# Designing a minibinder against a bacterial dehydratase

The target is a bacterial dehydratase, possibly a single domain of the enzyme.

Target sequence: MRFGRYYEEFDLGAVYRHAPGKTVTEHDNHQFCQLTMNHHPLHLDASYAVRTTQFRRDVVVGSYVYALLLGMSVPDVSGKAVANLEVQPLRHLAPVFHGDTVHGESTVLDKTESRRRKDHGAVTVETRGYNQDGTLVCVYGRRIIVPRRTLTGRPATEPCGAAGAA

The binder is a helical protein of 77 residues.

Starting sequence: SGEYAKAFVKLFDEMGALVKAGAEREAYEKLFKDLEKELLDILENSDEFKGMSEEEKQFDREAVVKTVNELWNEIFS

The predicted pose of the binder on its target:
Amino acid sequence: MRFGRYYEEFDLGAVYRHAPGKTVTEHDNHQFCQLTMNHHPLHLDASYAVRTTQFRRDVVVGSYVYALLLGMSVPDVSGKAVANLEVQPLRHLAPVFHGDTVHGESTVLDKTESRRRKDHGAVTVETRGYNQDGTLVCVYGRRIIVPRRTLTGRPATEPCGAAGAA
Amino acid sequence: SGEYAKAFVKLFDEMGALVKAGAEREAYEKLFKDLEKELLDILENSDEFKGMSEEEKQFDREAVVKTVNELWNEIFS
């Protein structure tokens, strides 16, 4: 059972489905808002978060959806990443309501070998969240640097010339 | 990968329970340490992991630890 993928393990155009999904309750949403206000002032206005929860109680905050999708996607996608070259902000495309079940999937959009680091490659992935009706609710993209499996586990010696035999 | 995703879903369920109980920071720290342990148990009990070199095993253990820390920072930073 893998935790993330080496470069060679990404298939261009593949869709990786992150199961299981999670049903998001009013309880989950409200308590997550309180958690983030209590420990770390949000980039969002704290008074905005409270007003949003009070006036739009049927709508789950985007930060919850993002954190959930991040956790669910890492074992299939970015678990072995050593760097992020680009992280696109999450785009909210439709609301998530209390009682909705959110499912995640990720699509491999591009793979590029590194000319500077032959033991790594760059992978571009788009992660999408869907509700139980198949409605696309959010999307975000990542360009990650992952190691190549064929070079992982070698001693930390230069791969140049035959001098490295040992 | 379904076992890993189940562990993350469980984390989100348990965070909700801790907020409801009025738990202190130490309880959340323990919860994330419990997640790390669960992910490591899933990893280390897999046939693929058992067949890895020690360098590959260490890389994957560190990847799990890094992931838990990144999630913590995403939620609490």
């Amino acid at each position: 059972m893998r935790f993330g993928r080496y470069y060679e393990e990404f298939d261009l155009g593949a869709v990786y489905r992150h199961a299981p999904g999670k049903t998001v309750t009013e309880h989950d949403n409200h308590q997550f808002c309180q958690l983030t206000m209590n420990h770390h002032p949000l980039h969002l206005d704290a008074s905005y978060a409270v007003r949003t929860t009070q006036f739009r109680r049927d709508v789950v905050v985007g930060s919850y959806v993002y954190a959930l999708l991040l956790g669910m996607s890492v074992p299939d996608v970015s678990g072995k990443a050593v760097a992020n070259l680009e992280v696109q902000p999450l785009r909210h495309l439709a609301p998530v309501f209390h009682g909705d079940t959110v499912h995640g999937e990720s699509t491999v959009l591009d793979k590029t070998e590194s000319r500077r680091r032959k033991d790594h490659g760059a992978v571009t992935v788009e992660t999408r969240g869907y509700n139980q009706d198949g409605t696309l609710v959010c999307v975000y993209g990542r360009r990650i640097i992952v190691p190549r499996r064929t070079l992982t586990g070698r001693p930390a010696t230069e791969p140049c010339g035959a001098a490295g035999a040992a | 990968s379904g076992e890993y995703a189940k562990a993350f879903v469980k984390l989100f369920d348990e965070m909700g329970a801790l907020v409801k109980a009025g738990a202190e920071r130490e309880a959340y720290e323990k919860l994330f340490k419990d997640l790390e342990k669960e992910l490591l148990d899933i990893l280390e009990n897999s046939d693929e992991f058992k067949g890895m070199s020690e360098e590959e095993k260490q890389f994957d253990r560190e990847a799990v630890v890094k992931t838990v820390n990144e999630l913590w920072n995403e939620i609490f930073s």

The site includes the target's N-terminus, a loop around Pro20, and helical stretches bearing Leu35 and Tyr64 through Pro75. Lys80 and Arg149 add positive charge. All structures and binding effects here are predictions from computer-modelled interfaces, not measurements.

Each design mutates the working design, meaning the best so far, and is compared with it. Mutated residues belong to the binder, and the residues they contact belong to the target.

## Helix 4 and the aromatic contacts

Problem: What do Glu56Gly and Phe76Ala do to predicted affinity? In helix 4, Glu56 forms a salt bridge with Arg149, while Phe76 rests against Leu35 and His39.

Solution: They reduce it, and no reliable pose emerges. Losing the charge pair, losing the ring, or loosening the helix with glycine could each contribute.

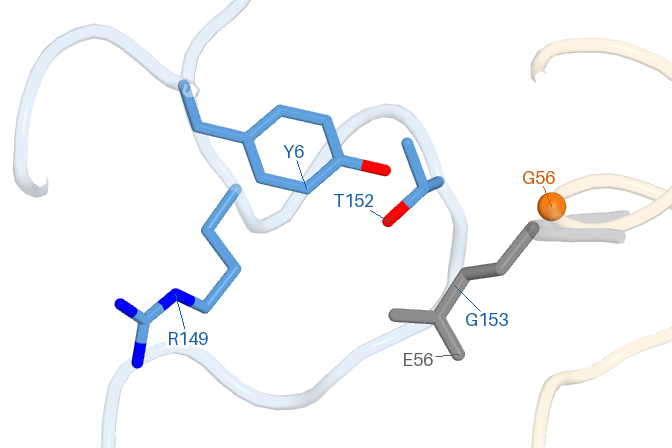
Glu56Gly near Tyr6, Arg149 and Thr152, with the old side chain gray, the new orange and target residues blue. Dashes in these pictures mark polar contacts in a single prediction; a bond that most other predictions lack is treated as absent in the text.

Problem: Do Tyr4Trp and Glu56Asn help, hurt, or make no difference? Tyr4, in helix 1, hydrogen-bonds to the Met1 backbone and touches Met1, Arg2, Phe3 and Pro75. Glu56 pairs with Arg149.

Solution: They hurt predicted binding badly, leaving the pose uncertain. Tryptophan may crowd the N-terminus, and neutral asparagine cannot form a salt bridge.

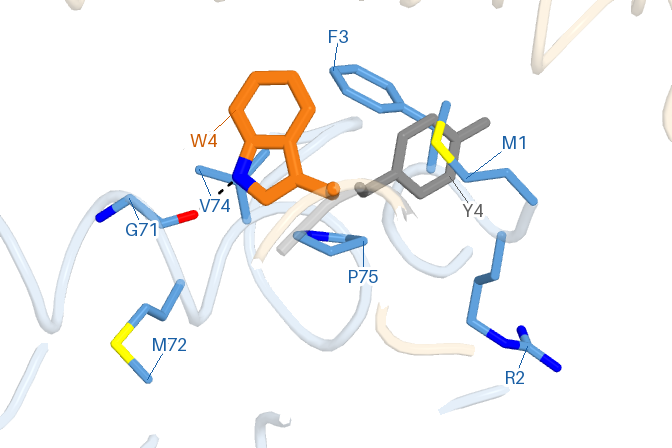
Tyr4Trp beside Met1, Arg2, Phe3 and Pro75.

Problem: Do Phe12Leu and Thr67Ser affect binding? Phe12, in helix 1, lies against Lys22, Tyr64, Ala67 and Leu68. Thr67, in helix 4, meets Phe3 and Val74.

Solution: They seem to: predicted binding weakens sharply, with no dependable pose. Both mutations remove carbon from largely nonpolar contacts, so either may leave a gap.

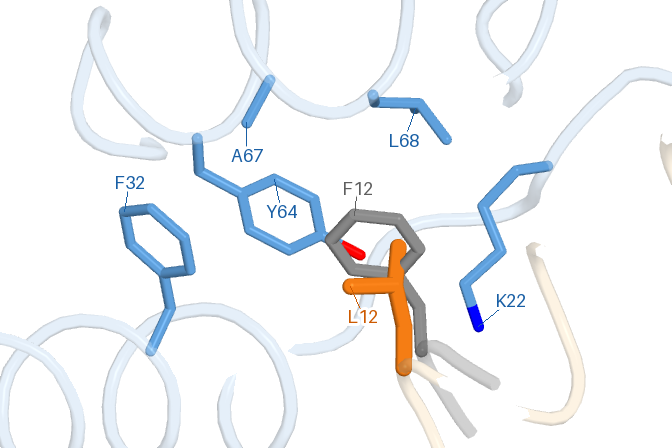
Phe12Leu among Lys22, Tyr64, Ala67 and Leu68.

Problem: Tyr28, in helix 2, leans on Leu35. Claim: Tyr28Asp binds better than the working design. Agree or disagree?

Solution: Disagree; it is predicted to bind far worse, and its placement is unresolved. A short, charged aspartate is probably a poor substitute for a ring covering leucine.

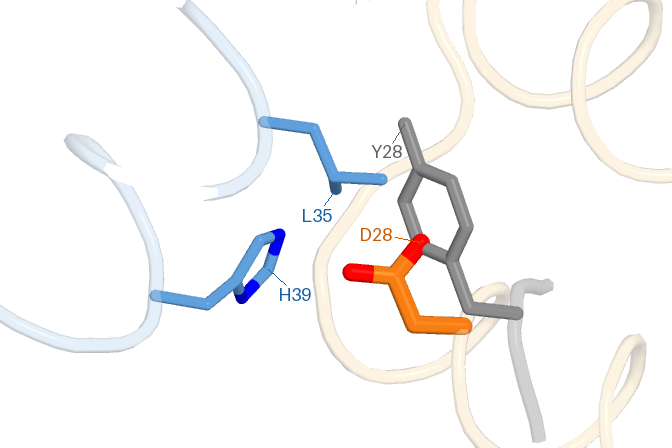
Tyr28Asp near Leu35 and His39, laid onto the earlier design's pose.

Problem: What do Asp60Asn and Ile75Lys do to affinity? In helix 4, Asp60 makes a salt bridge with Lys80, and Ile75 touches Phe32.

Solution: Predicted affinity falls steeply, and the model cannot place the binder reliably. One mutation removes a charge pair and the other brings charge to a hydrophobic patch. Either could be responsible.

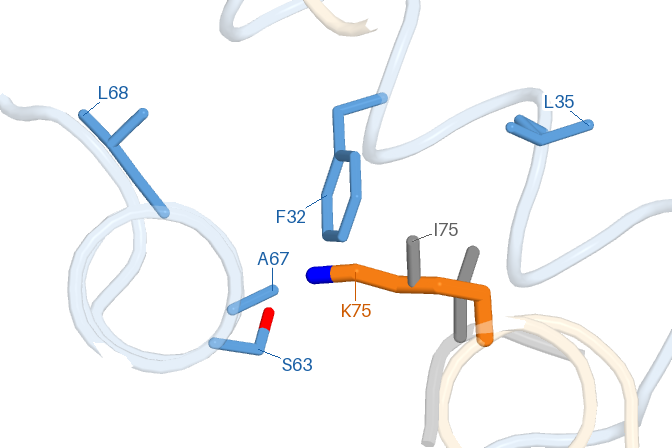
Ile75Lys near Phe32, Leu35 and Ala67, laid onto the earlier design's pose.

Problem: Lys66, in helix 4, hydrogen-bonds to the Ala81 backbone. How would you rate Lys66Leu: helpful, harmful, or neutral?

Solution: Very harmful in the prediction, with no trustworthy pose. Leucine's side chain cannot donate a hydrogen bond, which suggests that this polar link matters.

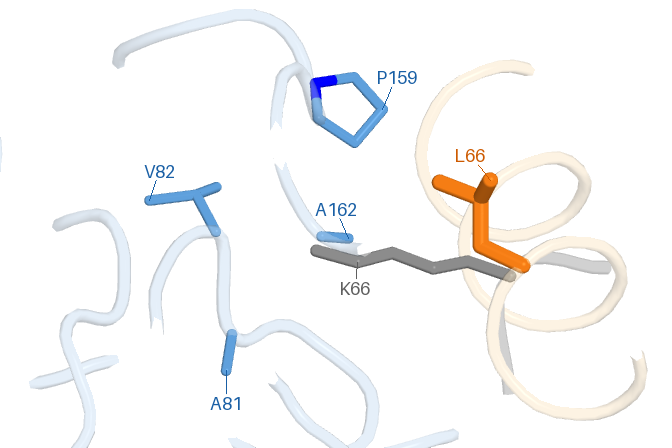
Lys66Leu beside Ala81 and Val82.

## The rim and the ends of the helices

Problem: Arg25, in helix 2, has no steady target contact. Does Arg25Lys affect binding?

Solution: It doesn't appear to, as the prediction is about the same. Lysine keeps the charge and also makes no lasting contact. The working design retains arginine.

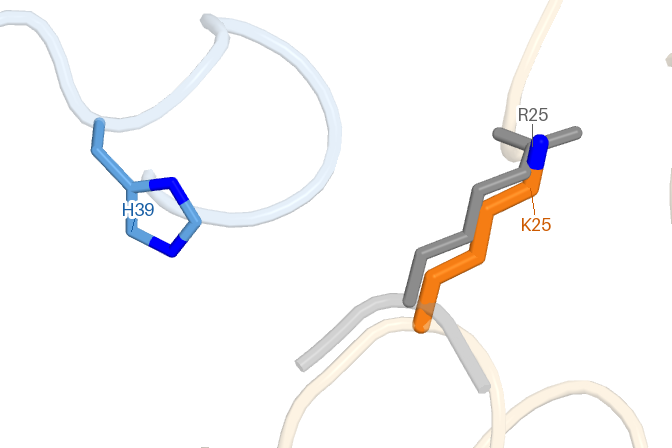
Arg25Lys with the target's His39.

Problem: Phe8, in helix 1, covers Gly71 and Pro75, and loop residue Lys20 touches His27. Claim: Phe8Leu with Lys20Arg makes a better binder. Agree or disagree?

Solution: Disagree; modelled binding is worse and the pose unclear. A flat ring may cover glycine and proline better than leucine does, although the arginine could also contribute.

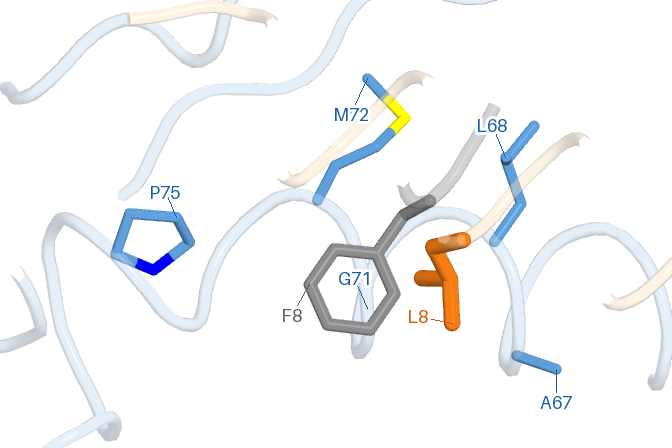
Phe8Leu near Gly71, Met72 and Pro75.

Problem: What do Phe59Glu and Ile75Phe do to affinity? In helix 4, Phe59 sits against Lys80, Val82 and Pro147, and Ile75 meets Phe32.

Solution: They greatly reduce predicted affinity, and no convincing pose remains. Glutamate likely suits valine and proline poorly, while a ring at 75 may be too bulky.

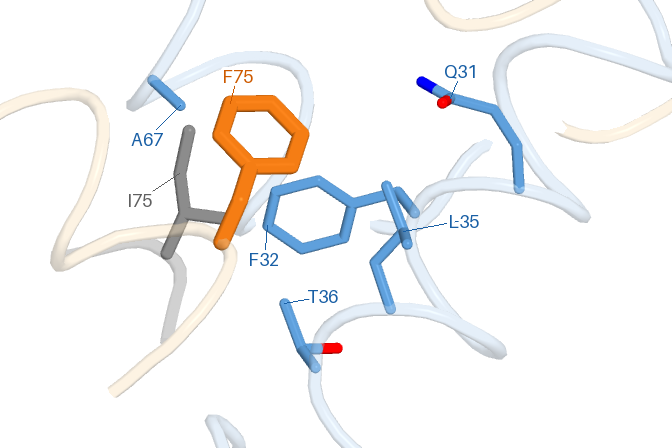
Ile75Phe near Phe32, Leu35 and Thr36.

Problem: Does Phe59Glu help or hurt when paired with Glu55Lys? Phe59 contacts Lys80, Val82 and Pro147, whereas Glu55, on the same helix, has no regular partner.

Solution: The pair hurts predicted binding and leaves the pose in doubt. Both designs carrying Glu59 fare worse, hinting that the ring matters, but neither isolates it.

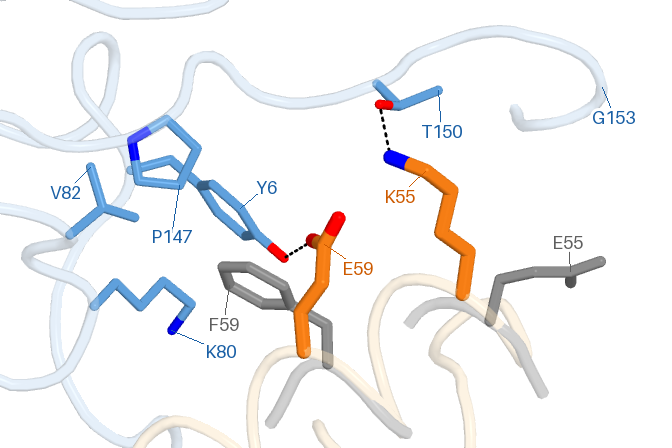
Phe59Glu and Glu55Lys near Tyr6, Lys80, Val82 and Pro147.

Problem: Do Ala5Ile and Phe76Val affect binding? Ala5, in helix 1, only grazes Ala19 and Pro20. Phe76 contacts Leu35 and His39.

Solution: They seem to: predicted binding improves, and both join the working design. Ile5 reaches His18, Ala19, Pro20, Met72 and Pro75, while Val76 keeps only Leu35. Elsewhere, binder Lys66 gains a hydrogen bond to the Val82 backbone, and Tyr4 loses its bond to Met1. Isoleucine filling a largely nonpolar hollow is a plausible cause, though it is not tested alone.

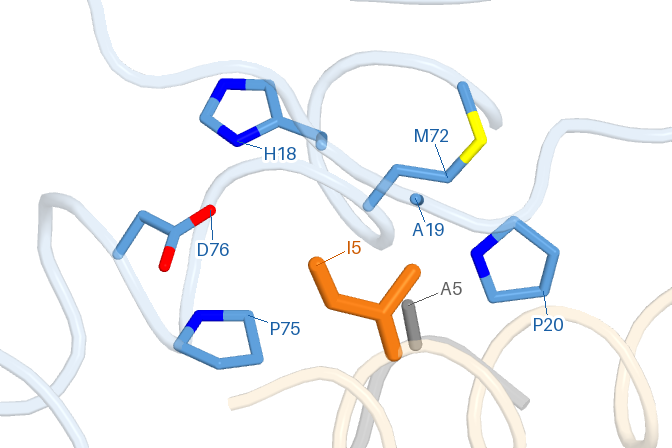
Ala5Ile among His18, Ala19, Pro20, Met72 and Pro75.

## Around the target's Phe3, Leu35 and Leu70

Problem: Glu48, in helix 3, brushes Met1 and Arg2. In helix 4, Ala63 skims Phe3 and Gly79, and Thr67 contacts Phe3 and Val74. Claim: Glu48Asp, Ala63Asn and Thr67Val together make a better binder. Agree or disagree?

Solution: Agree, it is predicted to bind better, and all three carry forward. Asp48 hydrogen-bonds to the Met1 backbone, and Asn63 settles against Phe3 and Gly79. Val67 keeps threonine's partners, with a methyl replacing the hydroxyl, which should suit these nonpolar neighbors. The credit cannot be divided.

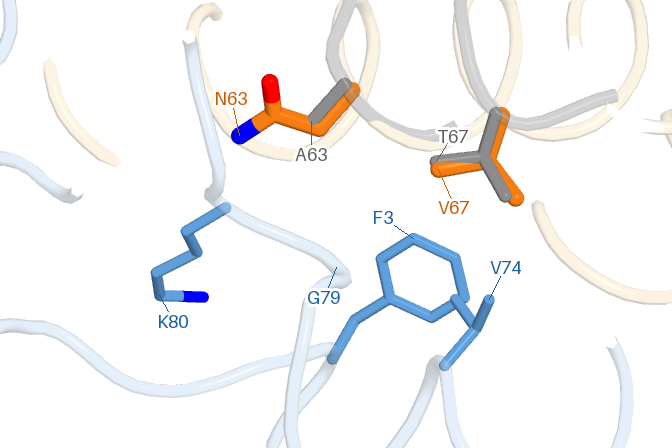
Thr67Val and Ala63Asn near Phe3, Val74 and Gly79.

Problem: Tyr28 now rests on both Gln31 and Leu35. What does Tyr28Arg do to affinity?

Solution: It lowers predicted affinity substantially. Arg28 keeps Leu35 but loses Gln31, and distant contacts shift too. With both charges faring poorly here, the position seems to prefer a neutral ring.

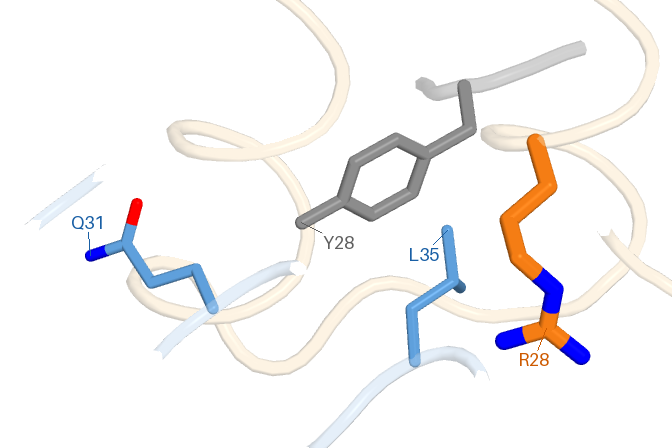
Tyr28Arg beside Gln31 and Leu35.

Problem: Are Met15Glu, Val19Ile and Glu55Trp helpful, harmful, or neutral? Met15, in helix 1, and loop residue Val19 both touch Gln31. Glu55 lightly brushes Thr152, Arg154 and Pro155.

Solution: Together they are predicted to be very harmful, and the pose becomes unreliable. New charge at 15 or extra bulk at 19 or 55 might be responsible, but the contacts cannot say which.

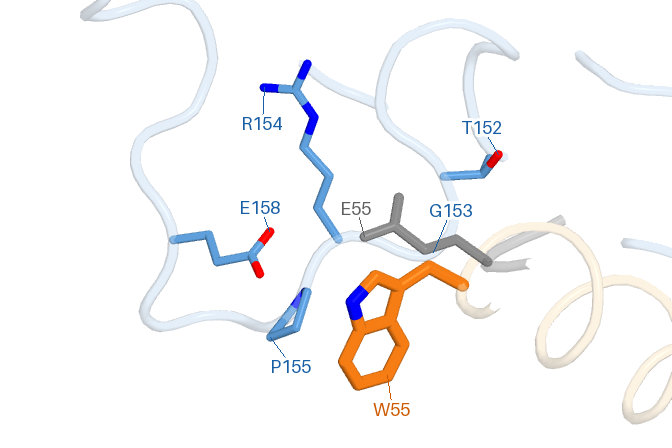
Glu55Trp near Thr152, Arg154 and Pro155, laid onto the earlier design's pose.

Problem: Do Phe59Ile, Leu71Val and Glu74Phe, all in helix 4, affect binding? Phe59 now contacts Tyr6, Lys80 and Pro147, Leu71 scarcely reaches Ala67, and Glu74 lies against Tyr66 and Leu70.

Solution: They seem to: modelled binding weakens greatly. Ile59 has no steady partner, Val71 meets Leu70, and Phe74 touches Ser63, Tyr66 and Ala67. Binder Phe8 also loses Val74 and Pro75. The lost aromatic packing may outweigh the new contacts.

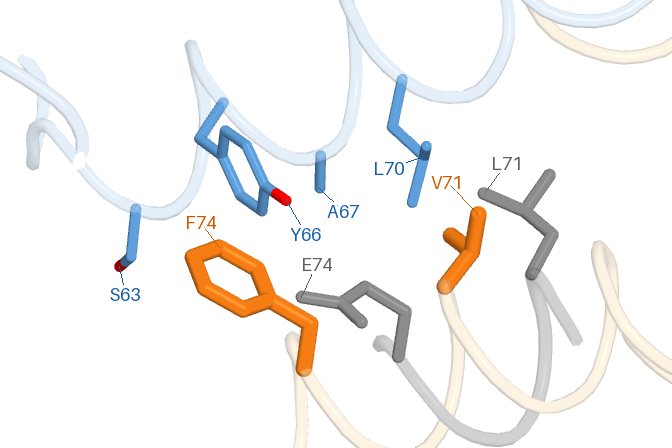
Glu74Phe and Leu71Val near Ser63, Tyr66, Ala67 and Leu70.

Problem: Glu74 contacts Tyr66 and Leu70. Claim: Glu74Thr binds better than the working design. Agree or disagree?

Solution: Agree, it is predicted to bind far better and becomes the working design. Thr74 keeps the same partners, so the gain may come from having a compact, uncharged side chain against a nonpolar surface. Elsewhere, the backbone of binder Leu18 gains a hydrogen bond to Gln31, while Val19 and Lys20 lose their contacts.

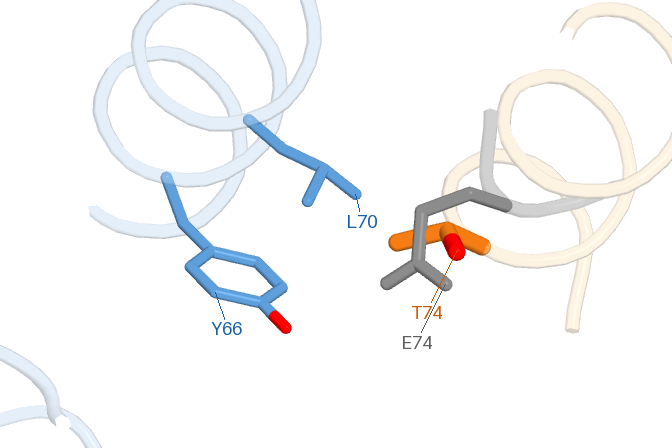
Glu74Thr beside Tyr66 and Leu70.

Problem: Asn63 now sits against Gly79. What does Asn63Val do to affinity?

Solution: Predicted affinity drops heavily, with no secure pose. Valine branches close to the backbone and may fit this spot or the helix poorly, though the contacts do not establish why.

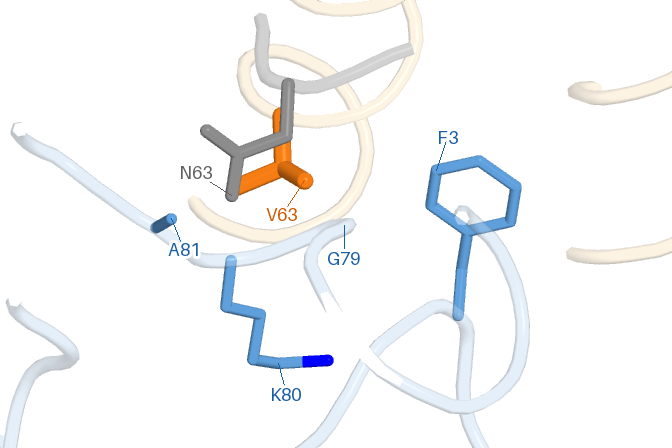
Asn63Val near Phe3, Gly79, Lys80 and Ala81.

## What this target wants

The best design carries Ala5Ile, Glu48Asp, Ala63Asn, Thr67Val, Glu74Thr and Phe76Val. It has a confidently modelled interface and is predicted to bind far better than the start.

Final sequence: SGEYIKAFVKLFDEMGALVKAGAEREAYEKLFKDLEKELLDILENSDDFKGMSEEEKQFDRENVVKVVNELWNTIVS

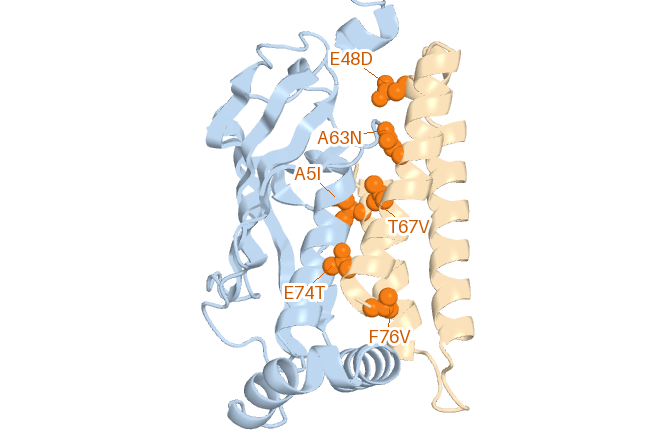
The final complex, with the target pale blue, the binder pale orange and side chains that differ from the start as orange spheres.

The predictions favor a hydrophobic face on helix 1: Tyr4 at the target's N-terminus, Ile5 between Pro20 and Met72, Phe8 over Gly71 and Pro75, and Phe12 against Tyr64 and Leu68. They also favor rings at binder position 28, beside Gln31 and Leu35, and at 59, beside Tyr6 and Pro147. Compact, uncharged side chains suit the rest of helix 4's packing: Val67 on Phe3 and Val74, Thr74 on Tyr66 and Leu70, and Ile75 on Phe32.

Around this packing, the favored design pairs Glu56 with Arg149 and Asp60 with Lys80. Its Asp48 and Lys66 hydrogen-bond to the target's backbone, and Asn63 sits at Gly79.

Single mutations give the clearest guidance: the predictions favor threonine over glutamate at 74, and warn against charge at 28, leucine at 66 and valine at 63. Combined mutations suggest, less firmly, avoiding smaller side chains at 8, 12 and 59, charge or a ring at 75, and loss of the acids at 56 and 60.